# Side-chain replacements in a nanobody against a DUF5615 protein

The target is a DUF5615 domain-containing protein from the Bacteroidota/Chlorobiota group.

Target sequence: MKIVADESVDYEIVTSLRKNDYIVLAIDELMKSADDERVLNFALQENSMLITEDKDFGELVYRLKKAHLGIVLIRLSGLDSKSKSEIVIKSFKENFEIMKNSFSVISPNLTRIKK

Starting nanobody, numbered sequentially along the chain: QVQLVESGGGPVEAGGSLRLSCAASGRTSSDLILAWFRQAPGKEREFLSVLYWSVGYTSIADSVKGRFTMSRDPAKITVYLQMNGLKPEDTAVYYCAAGNKYNFDGRGDEDSYADWGQGTQVTVSS

Predicted structure:
């Protein structure tokens, strides 16, 4: 399964995931100014889970029960890019299979996963 | 403006293979997005595959997945469509199309592609 990163995701996270053998499709590299619906549809079309740092986007997808293959909301504001990346990598190594088809929130001290 | 020239079409027997080429020239850049479409007689134009030049990522329509593969020559601005297991229903004019990431609404959105080739005919006999 591939990962789609929307425009909100710190590029250091994208780079770190790629270094750890995840296939990451970064919206910034593929299309500009894509709205939330287009990003979600792209993730579905490309058989990918979606990662975002945009709380409103992540929660809207969950609340409206929009189709997805996994949503990962990254809530690490206040941390530097290296720290964010380390936490995200650790969480992905531990939880990747469970994150599929789930709504997940990565916080500094835990990852919460809702089916 | 990007000029696109398709080649490699022609007659082929059912079950056979063809490789189409599309050479791009003119105002090209690493932000180029190149796609293959086809149009069978009396039908609407159909998306087949796209390549995002900046990263080399390809995406392919479900209808031809497993039979068609898109690739590029990184030494030239040229993309290929390898077509295997051809069927009579693959008979169509095959078009190359060019867009860029700054005005791109989706792989199957024809309006996202500003420049189109003249097409190459593929005819699959039974």
């Amino acid at each position: 399964m591939k990962i789609v990163a929307d425009e909100s995701v710190d590029y250091e996270i994208v780079t770190s995931l790629r270094k750890n053998d995840y296939i990451v499709l970064a919206i910034d590299e593929l299309m500009k100014s894509a709205d939330d619906e287009r990003v979600l549809n792209f993730a579905l079309q490309e058989n990918s889970m979606l990662i975002t740092e945009d709380k409103d986007f992540g929660e809207l997808v969950y609340r409206l029960k929009k189709a997805h293959l996994g949503i990962v909301l990254i809530r690490l504001s206040g941390l530097d890019s290296k720290s964010k990346s380390e936490i995200v990598i650790k969480s992905f190594k531990e939880n990747f299979e469970i994150m599929k088809n789930s709504f997940s929130v990565i916080s500094p001290n835990l990852t919460r996963i809702k089916k | 403006q990007v000029q696109l020239v398709e080649s490699g079409g022609g007659p082929v027997e059912a079950g056979g293979s063809l490789r189409l080429s599309c050479a791009a020239s003119g105002r090209t850049s690493s932000d180029l997005i190149l796609a293959w479409f086809r149009q069978a007689p009396g039908k609407e134009r159909e998306f087949l595959s796209v390549l995002y030049w900046s990263v080399g990522y390809t995406s392919i329509a479900d209808s031809v997945k497993g039979r068609f593969t898109m690739s590029r020559d990184p030494a030239k601005i040229t993309v290929y469509l390898q077509m295997n297991g051809l069927k009579p229903e693959d008979t169509a004019v095959y078009y190359c199309a060019a867009g860029n990431k700054y005005n791109f609404d989706g792989r199957g959105d024809e309006d996202s592609y500003a420049d189109w080739g003249q097409g190459t005919q593929v005819t699959v006999s039974s």

All structures and effects described here are computed predictions, and real binding may differ.

## Trial 1: Ser59 to Tyr and Asp105 to Asn

Replacing Ser59 with Tyr and Asp105 with Asn is predicted to hurt binding badly. In the parent, meaning the best design so far, Ser59 in CDR2 hydrogen bonds to the target's Glu46, and Asp105 in CDR3 forms a salt bridge with the target's Arg38. The variant cannot be placed reliably on the target. Tyr is much bulkier than Ser and Asn lacks the charge of Asp, but this trial cannot separate their effects. The starting design remains the parent.

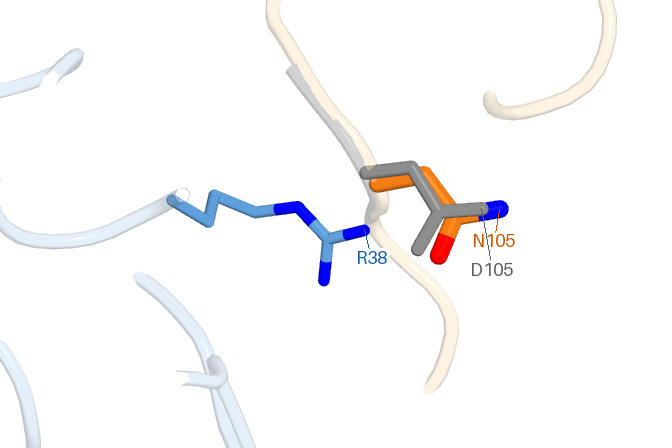
Asp105 to Asn near target Arg38, overlaid on the parent's pose, with the old side chain gray, the new one orange and target residues blue. These views use one predicted model apiece and draw its polar contacts as dashes; the text follows the consensus of the predictions, so the two can differ.

## Trial 2: Asp105 to Phe

By the model's reckoning, the Asp105 to Phe variant is a stronger binder than the parent. It gives up the salt bridge with the target's Arg38, and the new ring only grazes that residue. These contacts do not explain the gain, though they show that the salt bridge is dispensable. Phe105 is carried forward.

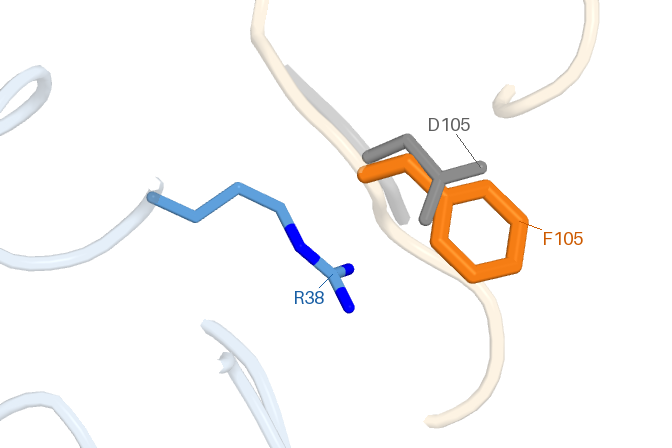
Asp105 to Phe, shown with target Arg38.

## Trial 3: Lys101 to Pro

Predicted binding after replacing Lys101 with Pro is weaker. This CDR3 lysine rests against the target's Lys32, pairing with it through a backbone hydrogen bond while bringing two positive charges close together. Pro keeps the bond, removes the repulsion and adds contact with the target's Leu30.

Elsewhere, the binder's Tyr52 reaches the target's Phe42, but its Ser54 loses a hydrogen bond to the backbone of the target's Glu29. Proline's rigid ring may shift the loops enough to outweigh its local benefits. Lys101 stays.

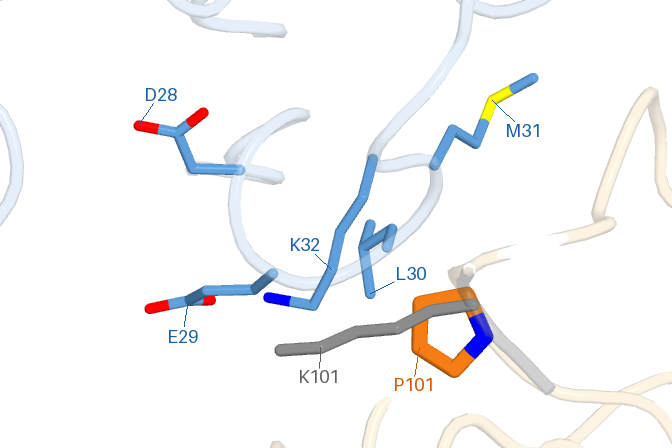
Lys101 to Pro beside the target stretch from Asp28 to Lys32.

## Trial 4: Ser54 to Pro and Phe105 to Asp

In the modelled complex, the variant with Ser54 to Pro and Phe105 to Asp binds less favorably than the parent. Pro54 in CDR2 cannot donate the hydrogen bond that Ser made to the target's Glu29 backbone, and it finds no lasting contact. Asp105 restores the salt bridge with the target's Arg38. The binder's Lys101 also gains contact with target Met31, while its Tyr57 loses contact with target Lys2.

Returning to Asp undoes the replacement from trial 2, so the proline need not be the sole cause. Neither replacement is kept.

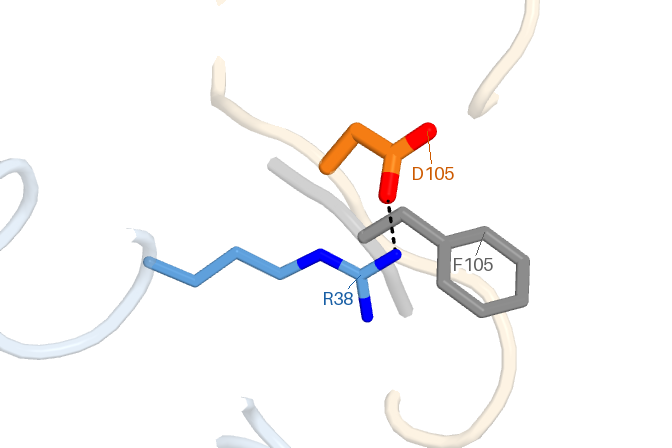
Phe105 to Asp, shown with target Arg38.

## Trial 5: Ser59 to Asn

What Ser59 to Asn does, according to the prediction, is sharply reduce binding. Ser hydrogen bonds to Glu46 on a target helix, whereas the Asn variant has no dependable binding pose. Asn can also donate hydrogen bonds, so polarity alone seems insufficient. Together with the Tyr in trial 1, this suggests that the position needs the short reach of serine's hydroxyl. Ser59 stays.

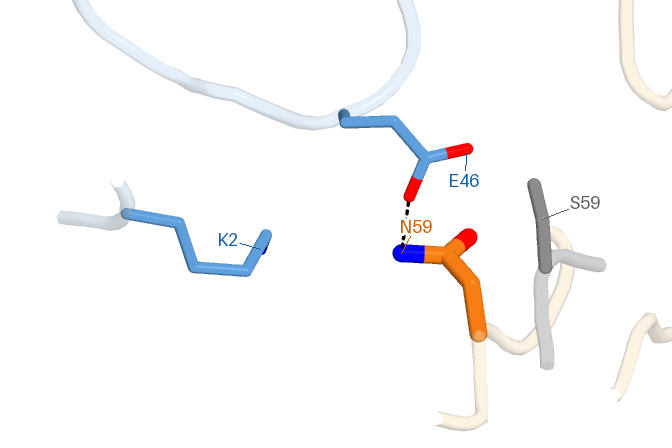
Ser59 to Asn with target Lys2 and Glu46.

## Trial 6: Tyr102 to Lys

Replacing Tyr102 with Lys comes out as a loss in predicted binding. The CDR3 tyrosine lies against the target's Lys32, and an aromatic ring suits both the hydrocarbon stem and the charged tip of a lysine. Lys102 makes no persistent contact, and the binder's neighboring Lys101 stops packing against Lys32 too. Adding another positive charge here probably pushes the side chains apart. The parent keeps Tyr102.

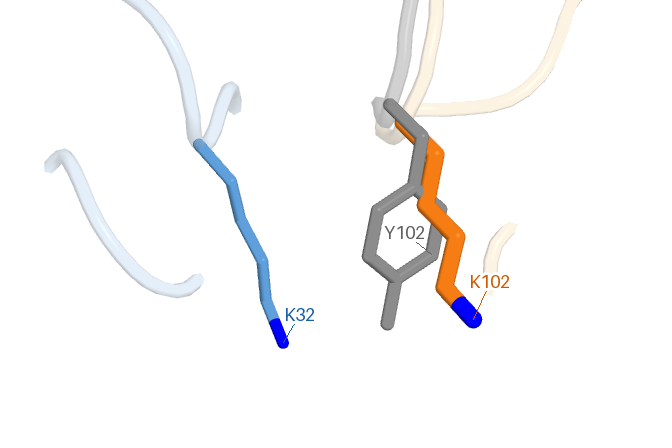
Tyr102 to Lys beside target Lys32.

## Trial 7: Tyr57 to Asp and Arg107 to Tyr

Tyr57 to Asp combined with Arg107 to Tyr looks very damaging to predicted binding. In the parent, Tyr57 in CDR2 touches the target's Lys2, Leu25 and Glu46 and hydrogen bonds to that glutamate. Arg107 in CDR3 lies against the target's Gln45 and forms a salt bridge with the same Glu46.

The model finds no convincing complex for the variant. The pair removes a positive partner of Glu46 and puts a negative charge near it, a plausible cause, although neither replacement is tested alone. Both are dropped.

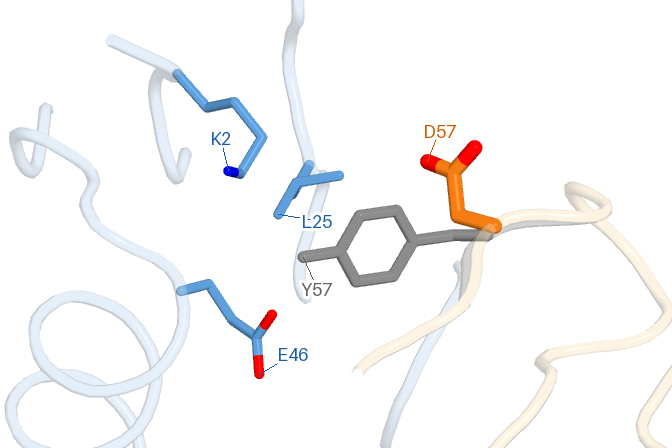
Tyr57 to Asp overlaid on the parent's pose, with target Lys2, Leu25 and Glu46.

## Trial 8: Lys101 to Tyr

The model rates the Lys101 to Tyr variant a much weaker binder than the parent. Tyr would remove the like-charge pairing with the target's Lys32, but no trustworthy pose emerges. A broad ring may fit poorly where the binder and target backbones come close enough to hydrogen bond. The parent is unchanged.

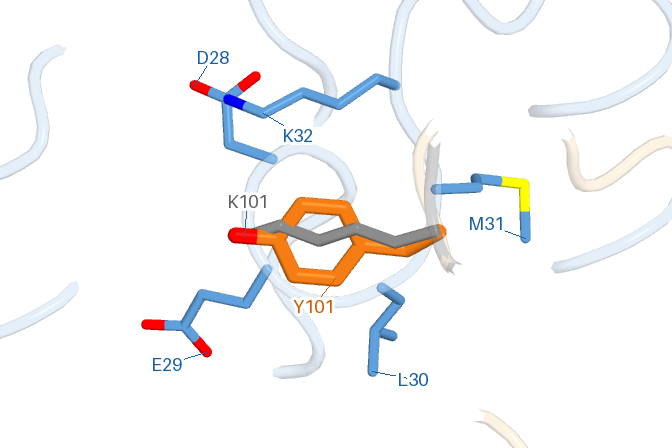
Lys101 to Tyr overlaid on the parent's pose, with target Asp28 through Lys32.

## Trial 9: Tyr52 to Met

After Tyr52 to Met, binding is expected to be far weaker. The CDR2 tyrosine sits against the target's Leu30, and with Met the nanobody's placement becomes uncertain. Met is hydrophobic but narrow and flexible, so the contact may depend on the flat, rigid surface of a ring. Met52 is set aside.

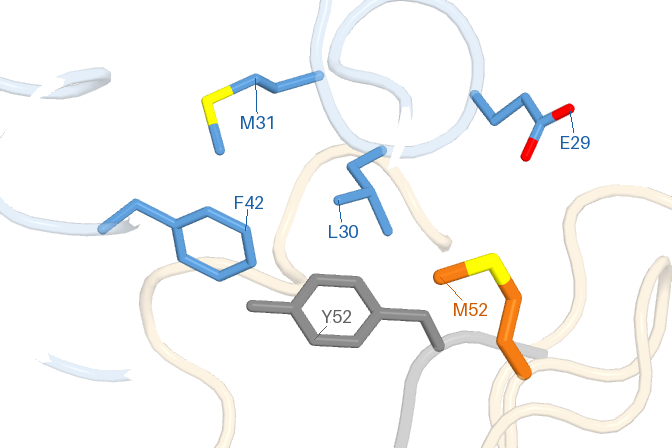
Tyr52 to Met with target Glu29, Leu30, Met31 and Phe42.

## Trial 10: Val55 to Tyr

In the computed complex, the Val55 to Tyr variant binds far less favorably than the parent. Val55 in CDR2 makes a compact contact with the target's Glu29, and the variant settles into no reliable arrangement. There may be too little room for an aromatic side chain against this helix. Val55 stays.

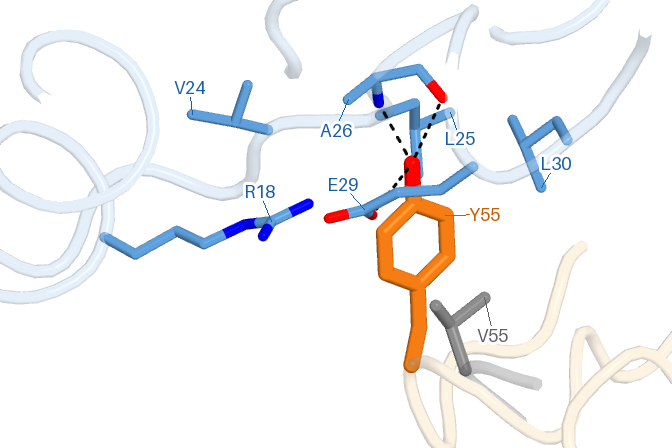
Val55 to Tyr among target Arg18, Val24, Leu25, Ala26, Glu29 and Leu30.

## Trial 11: Tyr52 to Trp

The predicted effect of Tyr52 to Trp is to boost binding. Tyr touches only the target's Leu30. Trp keeps that contact, extends to the target's Phe42 and adds a hydrogen bond to the Leu30 backbone, presumably through its ring NH.

The binder's Ser54 loses its hydrogen bond to the target's Glu29, but the broader hydrophobic contact and the new bond appear to more than compensate. This agrees with the preference for a ring suggested by Met52. The Trp52 variant becomes the parent.

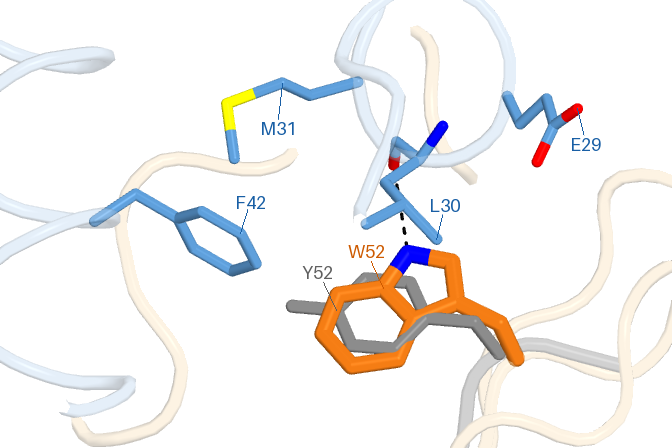
Tyr52 to Trp with target Glu29, Leu30, Met31 and Phe42.

## Trial 12: Lys101 to Ile and Phe105 to Arg

Lys101 to Ile together with Phe105 to Arg yields a gain in predicted binding. Ile101 retains the backbone hydrogen bond and packing with the target's Lys32, removes the charge repulsion and adds contact with the target's Leu30. Pro made similar contacts, but Ile leaves the backbone freer.

Arg105 replaces a ring that, in this parent, rests on the target's Arg38, and it sets a like charge near that residue. Ile101 is the easier replacement to rationalize, but neither is isolated, so the gain belongs to the pair. Both are carried forward.

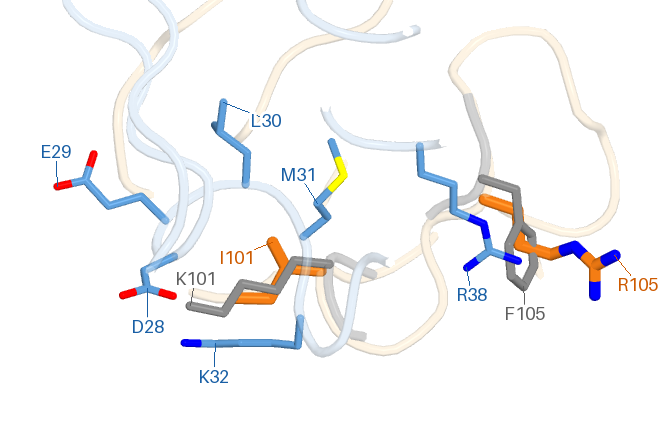
Lys101 to Ile and Phe105 to Arg, with target Asp28 through Lys32 and Arg38.

## Trial 13: Ile101 to Tyr

Ile101 to Tyr appears, in the model, to hurt binding severely. Tyr keeps the backbone hydrogen bond and the contacts with the target's Leu30 and Lys32, and also reaches its Glu29 and Met31. However, the binder's Tyr57 loses contact with the target's Lys2.

Touching more residues does not guarantee a better fit. As in trial 8, the ring may be too large, here perhaps nudging the rest of the nanobody out of place. Ile101 stays.

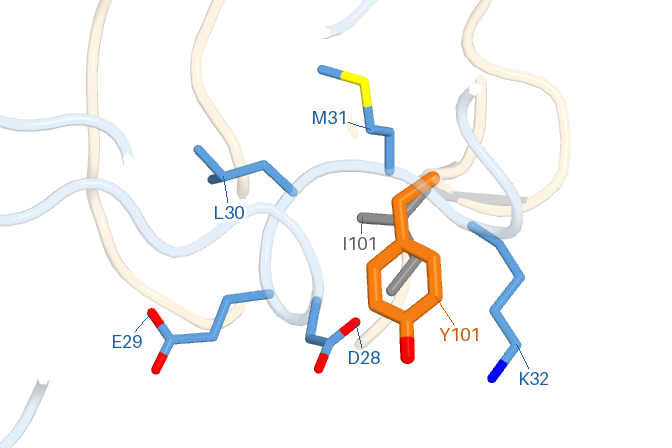
Ile101 to Tyr beside target Asp28 through Lys32.

## Trial 14: Tyr102 to Asp and Phe104 to Tyr

By the model's estimate, the variant with Tyr102 to Asp and Phe104 to Tyr is a much weaker binder than the parent. In the parent's CDR3, Tyr102 covers the target's Lys32 and Phe104 leans on its Met31. Asp could in principle attract the lysine, yet the variant has no well-defined pose. Losing the ring at 102, adding a hydroxyl beside a hydrophobic contact at 104, or both could be responsible. Neither is kept.

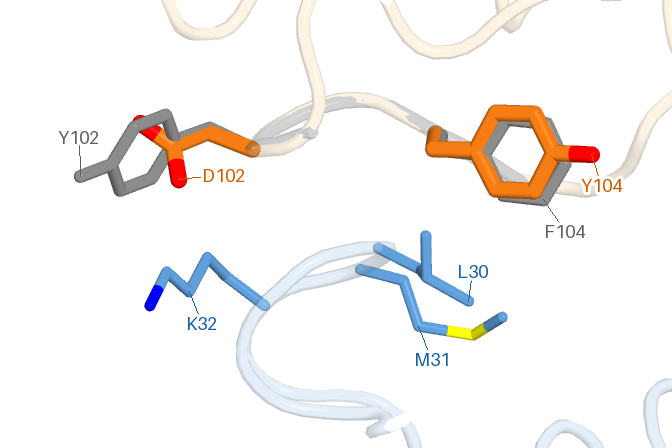
Phe104 to Tyr and Tyr102 to Asp overlaid on the parent's pose, with target Leu30, Met31 and Lys32.

## Trial 15: Val55 to Ile and Phe104 to Val

Computed binding after Val55 to Ile and Phe104 to Val is far weaker. Both positions stay hydrophobic, but the model can no longer place the nanobody with confidence. Ile55 may crowd the target's Glu29, as Tyr perhaps did, and Val104 may be too short to reach the target's Met31. Their shares cannot be separated, and the parent stands.

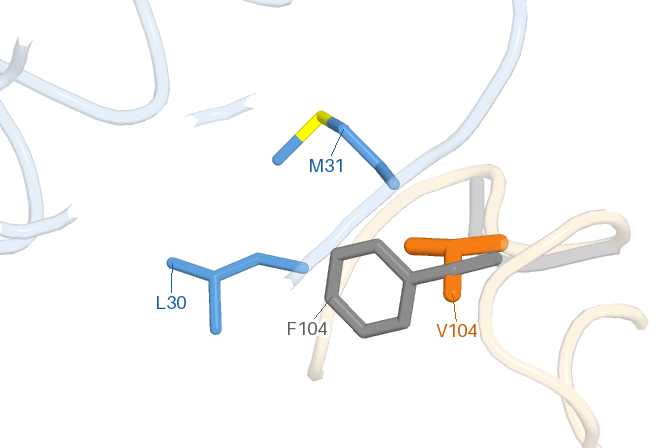
Phe104 to Val overlaid on the parent's pose, with target Leu30 and Met31.

## Trial 16: Trp52 to Tyr and Phe104 to Tyr

When modelled with the target, the variant with Trp52 to Tyr and Phe104 to Tyr binds far less favorably than the parent. No credible pose remains. Reverting position 52 gives up the side chain that spans the target's Leu30 and Phe42, while Tyr104 adds polarity near its Met31. Earlier designs hold a pose with Tyr52, which casts suspicion on Tyr104, but that replacement is never tested alone. Both are dropped.

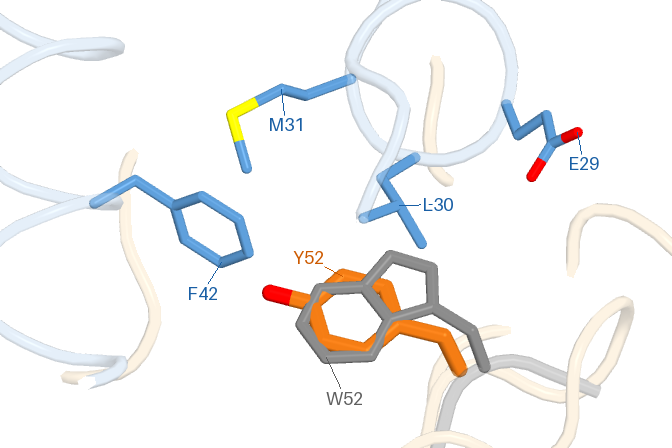
Trp52 to Tyr with target Glu29, Leu30, Met31 and Phe42.

## The final design

The best design comes from trial 12 and differs from the start by Tyr52 to Trp, Lys101 to Ile and Asp105 to Arg. It has a confidently modelled interface and is predicted to bind far better than the starting nanobody.

Final sequence: QVQLVESGGGPVEAGGSLRLSCAASGRTSSDLILAWFRQAPGKEREFLSVLWWSVGYTSIADSVKGRFTMSRDPAKITVYLQMNGLKPEDTAVYYCAAGNIYNFRGRGDEDSYADWGQGTQVTVSS

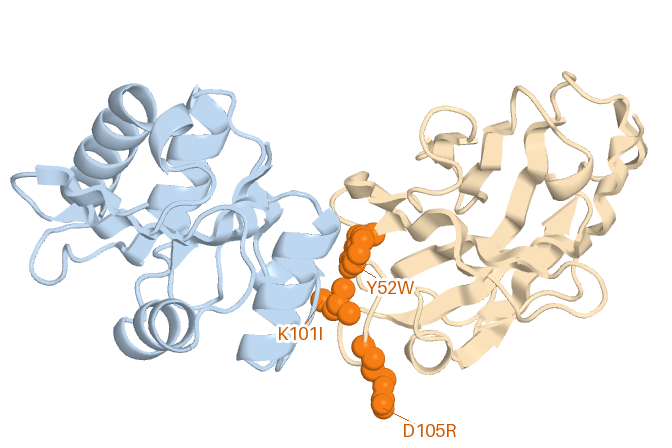
The whole final complex, with the target pale blue, the binder pale orange and side chains that differ from the start as orange spheres.

## What this target wants from a binder

Around the target's Leu30, Met31, Lys32 and Phe42, the predictions favor closely fitted, largely hydrophobic side chains. Binder position 52 does best with Trp, which offers both a broad ring and a hydrogen bond. Position 101 carries a backbone hydrogen bond to Lys32 and accommodates the medium-sized, uncharged Ile. Tyr102 against Lys32 and compact Val55 against Glu29 are worth keeping. So is Phe104 against Met31, although it is only ever replaced alongside another residue.

At the target's Glu46, the predictions favor retaining the binder's polar network of Tyr57, the small hydroxyl of Ser59 and the positive charge of Arg107. Only Ser59 is tested alone. Binder position 105 is more permissive and needs no salt bridge with the target's Arg38.

The models disfavor Met at binder position 52, larger residues at 55 or 59, Pro or Tyr at 101, and Lys at 102. Across the interface, they reward suitable size and shape more consistently than added contacts or apparent charge pairing.